The target is a PIH1 N-terminal domain-containing protein from the sponge Amphimedon queenslandica, and the starting design is a three-helix minibinder of 64 residues.

Target sequence: MASNNDPGILKAAEQIWGMLDAMAAKDPQEYKKFVEKQMEEGKEYLASPVFAFCLKCPKTRHKGKECTLYINVCSWNRVPYPPTDNDPIPVKGGTLRHHLNDKRKRTQNSELLYELAFNPRVTKECSKDLLMFEMLKNLSLDFTEDTLSVHTNREAVTKS

Starting design: MSADDAVRWLRRALASLIRQYSKTNSEDRAREAAREVRALLASLDDEGRAELGRAFFRRLEERS

Backbone model:
């Protein structure tokens, strides 16, 4: 349950809430239509990334050490779809993290987690087209290697 | 979610709210409401506006 207890935000919003309450009281059906429209539009802009697939990258070298890298590829409306077939596919990278349950493996076989995001149409096309999936896989690996300064063993990469 | 997207959606949603408000109120009242909403947004910094957008979305979600 998300808390909205910031006193400054609540005070600033009081007038807006009053307008909403007045609309709800005067015309409940019109209020429901308003809410549904705004939420539908907001979900397209405010939605969290949605998991699409994971690339398990064993034998990845990072800072001179071997690790297993997991790349969670997600869909996210905030990442644009390429304007034409000839344009680069837009991608947004997250932050590299150690896997939460991997403290005992901190020395030689640490497990790292990285997240990427693409437009939902891109990930949907990959689910239906093996050539597109292979292209997106290679793009994900190229971007990750460049961004994190890692070297993956591409022959060992699997889709999990 | 970026602060820019929350603010953009919020501005569109509030414009729609004022439009609905003007259907049942005088033109003078609707104009005053629009000025007050604009002044409210101006009184916040970018992070405050983003938090207001997220709060507005949650309020709609809870009452829908």
């Amino acid at each position: 349950m998300a808390s909205n207890n910031d006193p400054g935000i609540l005070k600033a919003a009081e007038q807006i809430w009053g307008m909403l309450d007045a609309m709800a009281a005067k015309d409940p059906q019109e209020y429901k239509k308003f809410v549904e429209k705004q939420m539908e539009e907001g979900k397209e802009y405010l939605a969290s990334p949605v998991f699409a697939f994971c690339l398990k990258c064993p034998k990845t070298r990072h800072k001179g050490k071997e690790c297993t890298l997991y790349i969670n590829v997600c869909s996210w409306n905030r990442v644009p779809y390429p304007p034409t077939d000839n344009d680069p596919i837009p991608v947004k990278g997250g932050t590299l993290r150690h896997h939460l349950n991997d403290k005992r493996k901190r020395t030689q076989n640490s497990e790292l987690l990285y997240e990427l995001a693409f437009n939902p149409r891109v990930t949907k096309e990959c689910s239906k087209d093996l050539l597109m999936f292979e292209m997106l896989k290679n793009l994900s690996l190229d971007f990750t290697e460049d961004t994190l300064s890692v070297h993956t063993n591409r022959e060992a990469v699997t889709k999990s | 979610m970026s602060a820019d997207d929350a603010v953009r959606w919020l501005r569109r949603a509030l414009a729609s709210l004022i439009r609905q408000y003007s259907k049942t109120n005088s033109e003078d009242r609707a104009r005053e409401a629009a000025r007050e909403v604009r002044a409210l947004l101006a009184s916040l910094d970018d992070e405050g506006r983003a938090e207001l957008g997220r709060a507005f979305f949650r309020r709609l979600e809870e009452r829908s």

The binder lies against a mostly helical stretch near the target's N-terminus. Its first helix runs from the target's Y45 and Q38 toward M19 and M23, its second meets the target's A12, Q15 and M19, and its third covers the target's I16, W17, L20, V35 and M39. Salt bridges join the binder's D5 to the target's R78 and the binder's R59 to the target's D21.

All structures and outcomes here are predictions from computation, untested by experiment. Each design is compared with the parent sequence, meaning the best design so far.

Substituting E to V at position 36 and L to M at position 60 is predicted to weaken binding. In the parent sequence, the binder's E36 hydrogen-bonds to the target's Q15, and its L60 nestles among the target's L20, V35 and M39. The variant cannot be placed reliably on the target. Methionine may fit that hydrophobic site less well, but the two substitutions cannot be judged separately.

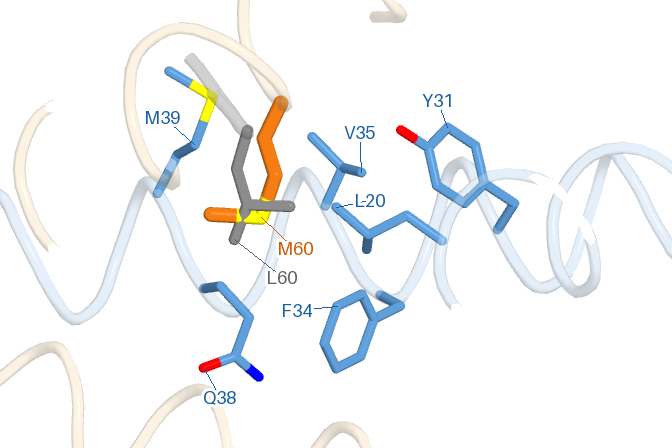
L to M at position 60 near the target's L20, V35 and M39, with the old side chain gray, the new one orange and target residues blue. Throughout, dashed lines are the polar contacts of just the one model drawn; the discussion ignores those that don't recur across predictions.

After K to F at position 23 and E to Q at position 51, the modelled complex holds much as before. Neither side chain at binder position 23 keeps contact with the target. Q51 rests against the target's I9 as the glutamate did, suggesting that this contact does not need a charge.

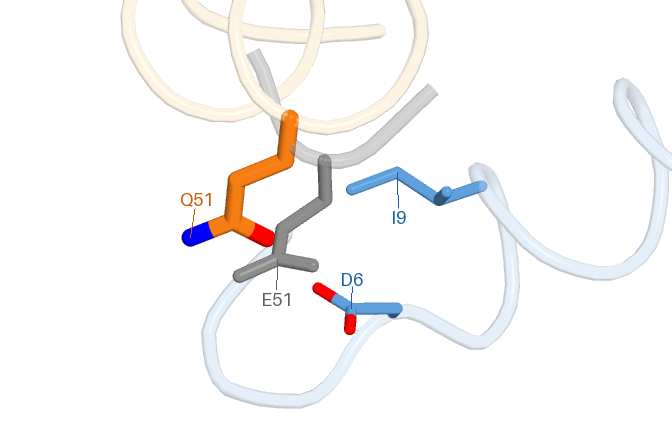
E to Q at position 51, with the target's D6 and I9.

Consider R to L at position 8 and R to K at position 12. Relative to the parent sequence, predicted affinity is neither raised nor lowered. The binder's R8 only grazes the target's Y45, while R12 hydrogen-bonds to it. In the variant that bond is gone, and the binder's L8, K12 and W9 all lie against the tyrosine. Added packing may offset the lost bond.

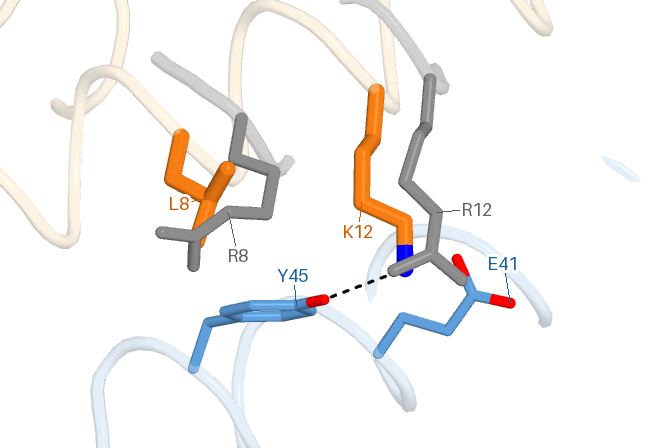
R to L at position 8 and R to K at position 12, with the target's E41 and Y45.

With A to M at position 6 and E to F at position 61, the binder likely ranks alongside the parent sequence. Its M6 leans on the target's L46, which alanine hardly reaches, and F61 takes over the glutamate's contact with the target's M39. Both put hydrophobic groups against hydrophobic partners, yet together they bring no clear gain.

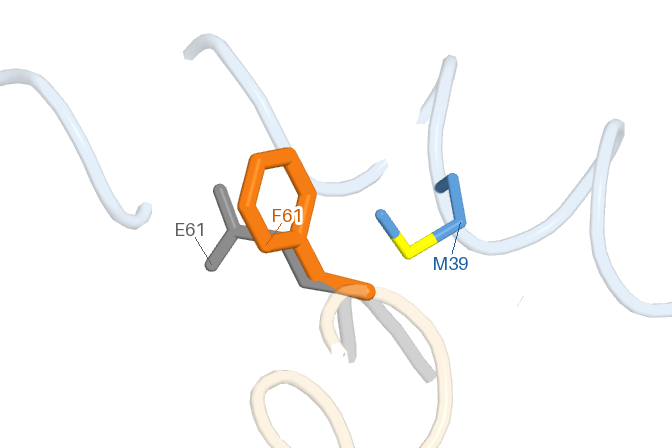
E to F at position 61 beside the target's M39, with the old binder overlaid on the new pose.

Substituting A to S at position 39 has no appreciable effect on predicted binding. Neither side chain at this site in the binder's second helix holds a contact, so the added hydroxyl has no target partner. Elsewhere, the binder's I18 picks up the target's M19.

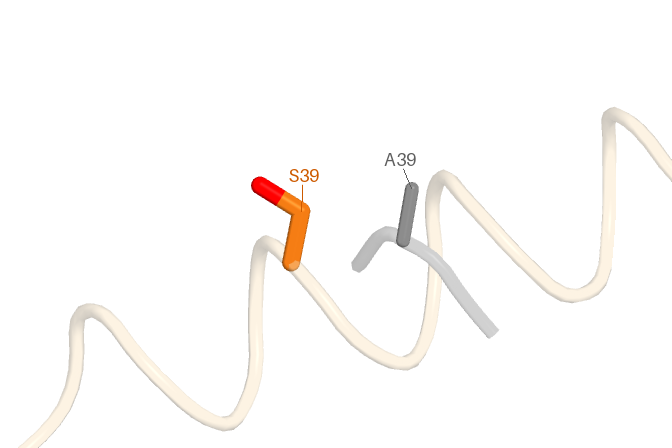
A to S at position 39, with no target residue near enough to draw.

Owing to A to Q at position 13 and L to Y at position 60, the modelled complex weakens greatly. In the parent sequence, the binder's small A13 sits against the target's Q38, and L60 against the target's L20, V35 and M39. No dependable binding arrangement emerges for the variant. Both replacements are larger and more polar, so crowding at either site is plausible.

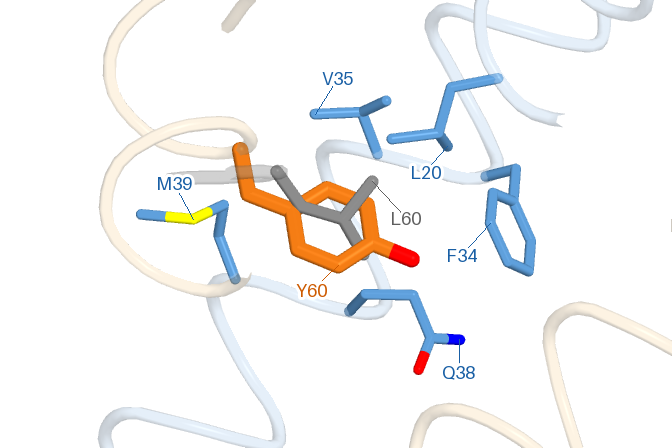
L to Y at position 60, with the target's L20, F34, V35, Q38 and M39.

Consider F to Q at position 56. Predicted affinity falls far below that of the parent sequence. The binder's phenylalanine lies across the target's I16, W17 and L20, and with glutamine the binder's placement becomes uncertain. This lone substitution isolates the importance of F56: a polar amide probably cannot replace a broad ring on such a hydrophobic surface.

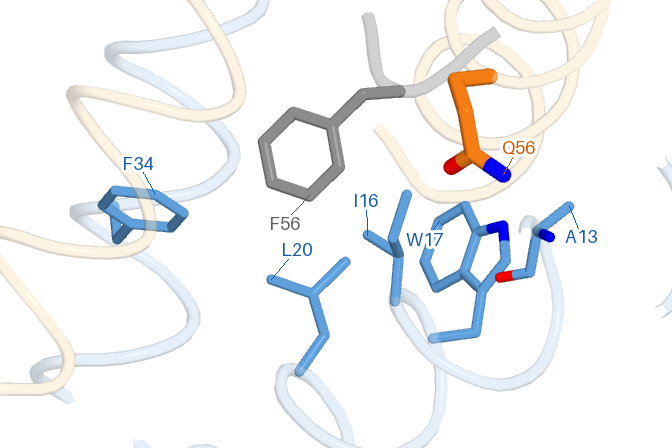
F to Q at position 56, with the target's I16, W17, L20 and F34.

With L to D at position 17 and S to L at position 64, the binder likely ranks far below the parent sequence. Its L17 fits among the target's M19, L20 and F34, whereas the terminal S64 only brushes the target's V35 and M39. The variant has no trustworthy docked structure. Burying a charge is costly, making D17 the likelier cause, though it is not tested alone.

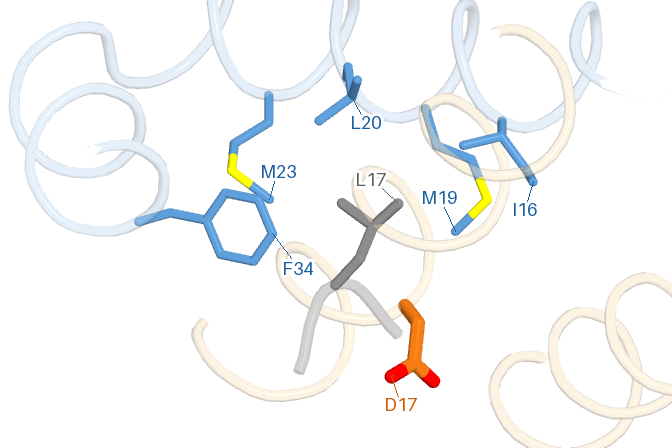
L to D at position 17 among the target's M19, L20 and F34, with the variant overlaid on the earlier pose.

Substituting D to E at position 5 and Y to K at position 21 is predicted to weaken binding sharply. Beforehand, the binder's D5 pairs with the target's R78 and its Y21 covers the target's M19; afterward, the docking is too uncertain to interpret. Glutamate preserves the charge, so suspicion falls more on exchanging an aromatic ring for a charged lysine beside methionine.

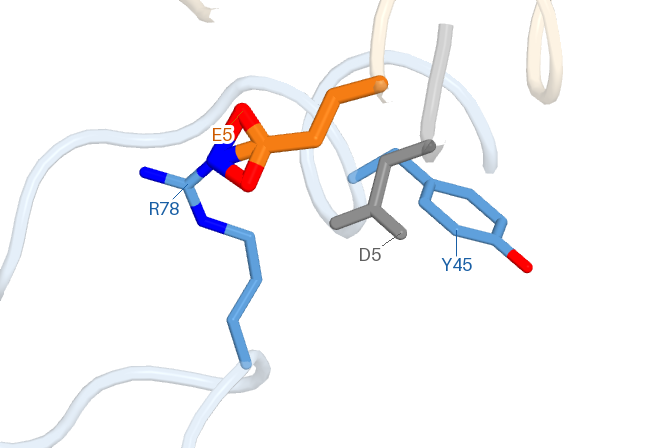
D to E at position 5, with the target's Y45 and R78.

After E to Y at position 61, the modelled complex is about as stable as before. Tyrosine meets the target's M39, as glutamate and phenylalanine do, so this binder position seems undemanding. The binder's W9 also gains contact with the target's Y45, and its N25 hydrogen-bonds to the target's K26, without evident benefit.

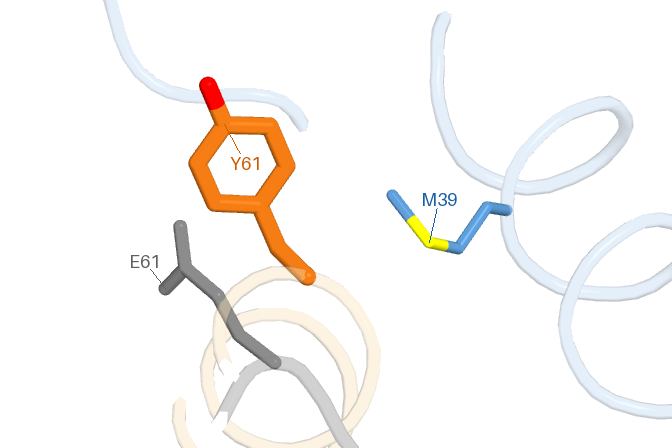
E to Y at position 61, beside the target's M39.

Consider Q to A at position 20 and G to T at position 48. Predicted affinity stays level with that of the parent sequence. The binder's A20 still reaches the target's M23, and T48 settles against the target's I9, which glycine scarcely touches. The salt bridge from the binder's R59 to the target's D21 disappears, so it may be dispensable or its loss offset.

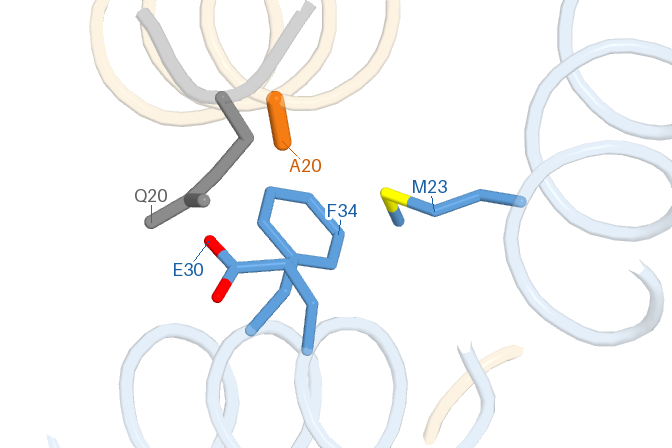
Q to A at position 20, with the target's M23, E30 and F34.

With A to V at position 6, the binder likely ranks above the parent sequence. Valine turns a glancing touch of the target's L46 into a packing contact. The binder's M1 leaves that leucine, and its D5 gains the target's Y45. Methionine at position 6 also reached L46, without a gain in a paired design, so valine's compact, branched shape may matter. This design becomes the parent sequence.

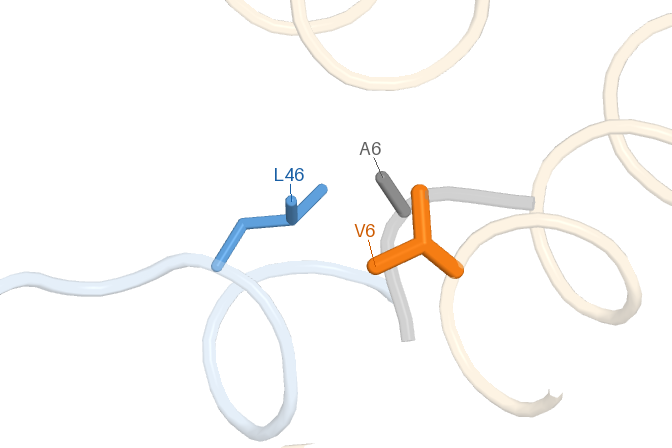
A to V at position 6, beside the target's L46.

Substituting M to Q at position 1 and R to D at position 63 is predicted to improve binding. The binder's M1 has no lasting contact by now, while Q1 touches the target's Y45 and hydrogen-bonds to the backbone of its L46. The binder's D63 gives up arginine's salt bridge with the target's D21, but stays against the target's Y31 and adds a hydrogen bond to it. The binder's L60 also gains the target's Q38. Either new bond could help, and both substitutions are carried forward.

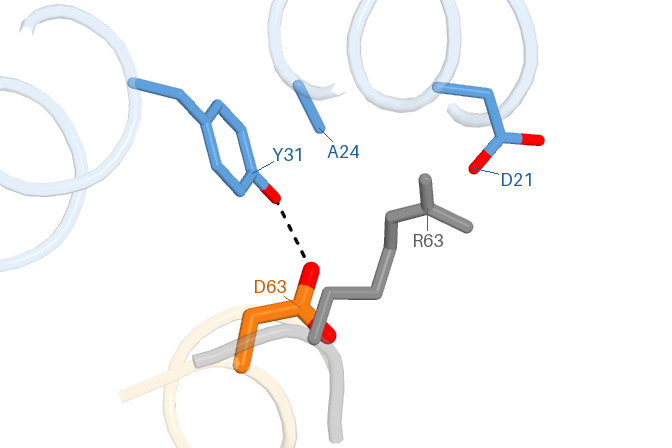
R to D at position 63, with the target's D21, A24 and Y31.

Following I to S at position 18 and E to Q at position 61, the modelled complex keeps its strength. Both side chains at binder position 18 merely skim the target's M19, and Q61 retains the contact with the target's M39. The binder's L44, E51 and L52 gain contacts with the target's G8, I9 and A12, respectively, to no clear advantage.

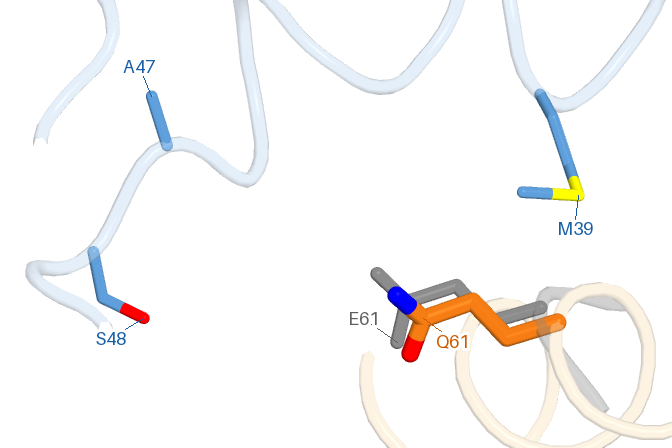
E to Q at position 61, with the target's M39, A47 and S48.

Consider F to L at position 57 and R to Y at position 59. Relative to the parent sequence, predicted affinity is greatly lowered. The binder's F57 spans the target's M39, G42, K43 and L46, but leucine reaches only L46. Y59 keeps arginine's contacts with the target's W17 and L20, trading the salt bridge to D21 for a hydrogen bond. Since an earlier design tolerates losing that bridge, the smaller side chain at 57 is the stronger suspect.

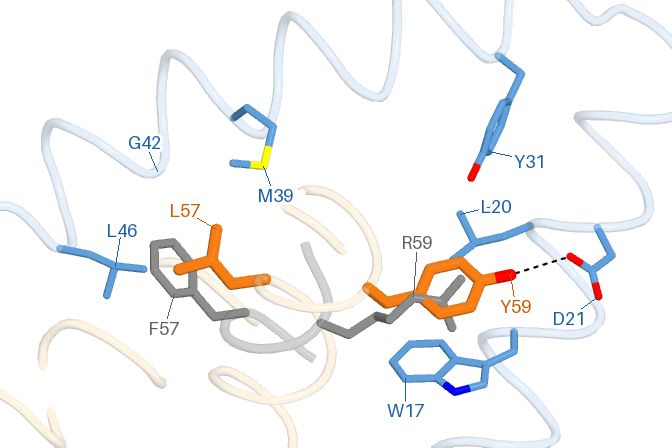
F to L at position 57 and R to Y at position 59, with the target's W17, L20, D21, M39, G42 and L46.

With L to M at position 14 and E to A at position 36, the binder likely ranks level with the parent sequence. Its M14 preserves the contact with the target's I16, while A36 loses the hydrogen bond to the target's Q15. That bond therefore appears inessential, which points to methionine at 60, or valine itself at 36, as the trouble in the first design.

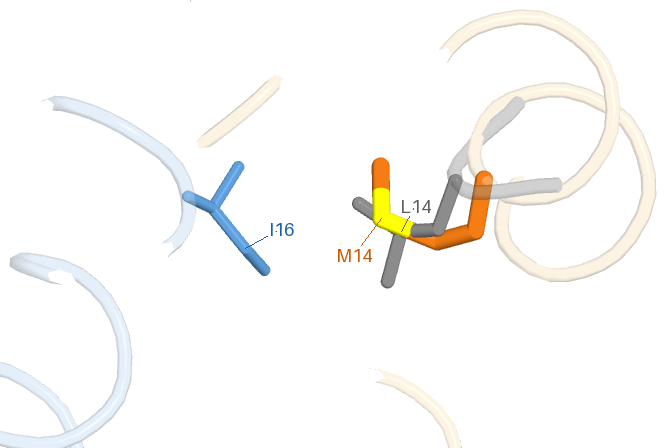
L to M at position 14, beside the target's I16.

Substituting D to M at position 5 and V to L at position 37 is predicted to strengthen binding. The binder's M5 stays against the target's Y45, now offering the ring a nonpolar side chain. V37 only just reaches the target's I16 and M19, whereas the longer leucine lodges against its A12, Q15 and I16. Among other shifts, the binder's Q20 gains the target's F34 and its S16 loses a hydrogen bond to the target's Q38. Better hydrophobic packing is a plausible explanation, though neither substitution can claim sole credit. Both enter the parent sequence.

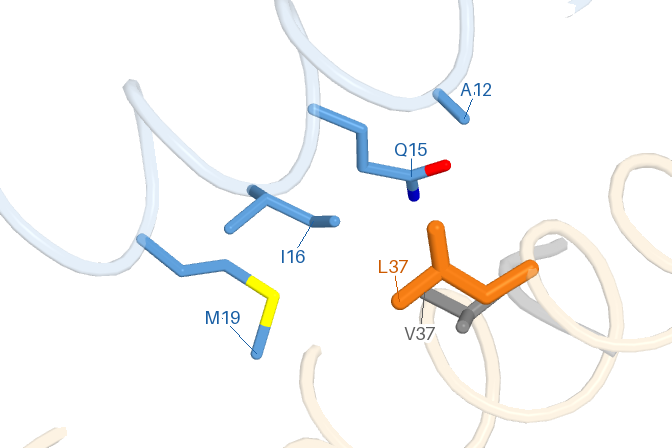
V to L at position 37 with the target's A12, Q15, I16 and M19, the old binder overlaid on the new pose.

After A to E at position 33, the modelled complex is about as strong as before. Glutamate keeps alanine's contact with the target's M19 and adds hydrogen bonding to the target's Q15. Meanwhile the binder's L37 gains the target's M19, but its N25 and L60 lose packing with the target's K26 and L20, respectively. These changes may cancel, and the parent sequence stands.

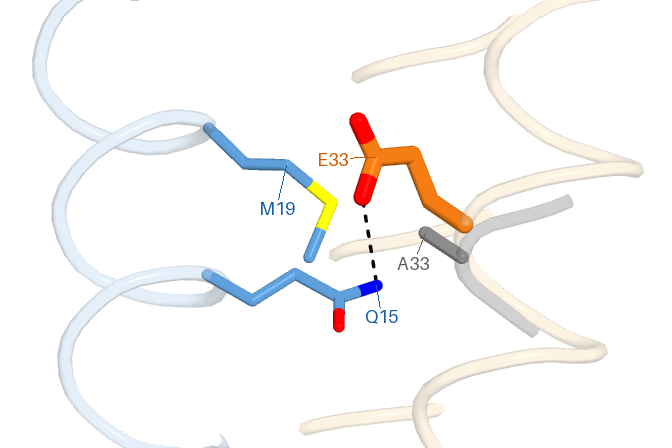
A to E at position 33, with the target's Q15 and M19.

The best design overall carries Q1, M5, V6, L37 and D63. It is predicted to bind far better than the starting design, and its interface is modelled with confidence, although the contacts of Q1 do not persist in the final structure.

Final design: QSADMVVRWLRRALASLIRQYSKTNSEDRAREAARELRALLASLDDEGRAELGRAFFRRLEEDS

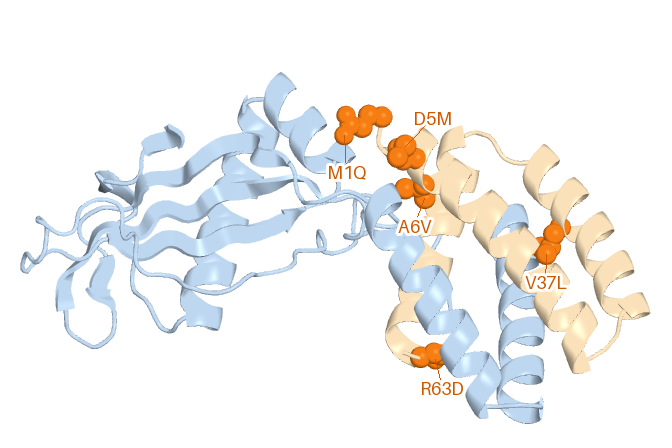
The whole final complex, with the target pale blue, the binder pale orange and side chains that differ from the start as orange spheres.

The predictions favor a binder that covers this target's hydrophobic helical surface with well-fitted side chains. The clearest evidence is for the binder's F56 over the target's I16 and L20, and V6 against its L46. Paired substitutions also support keeping the binder's F57 across the target's M39, G42 and L46, L17 and Y21 around its M19 and M23, and L60 among its L20, V35 and M39. They favor M5 beside the target's Y45, L37 against its A12, Q15 and I16, and D63 bonded to its Y31, always alongside another change.

Binder positions 23, 39, 51 and 61 tolerate the replacements tried, and extra hydrogen bonding to the target's Q15 offers no predicted gain. The changes to avoid are a polar side chain at binder position 56 and, less certainly, charges at 17 or 21, a smaller residue at 57, a larger one at 13, and methionine or tyrosine at 60.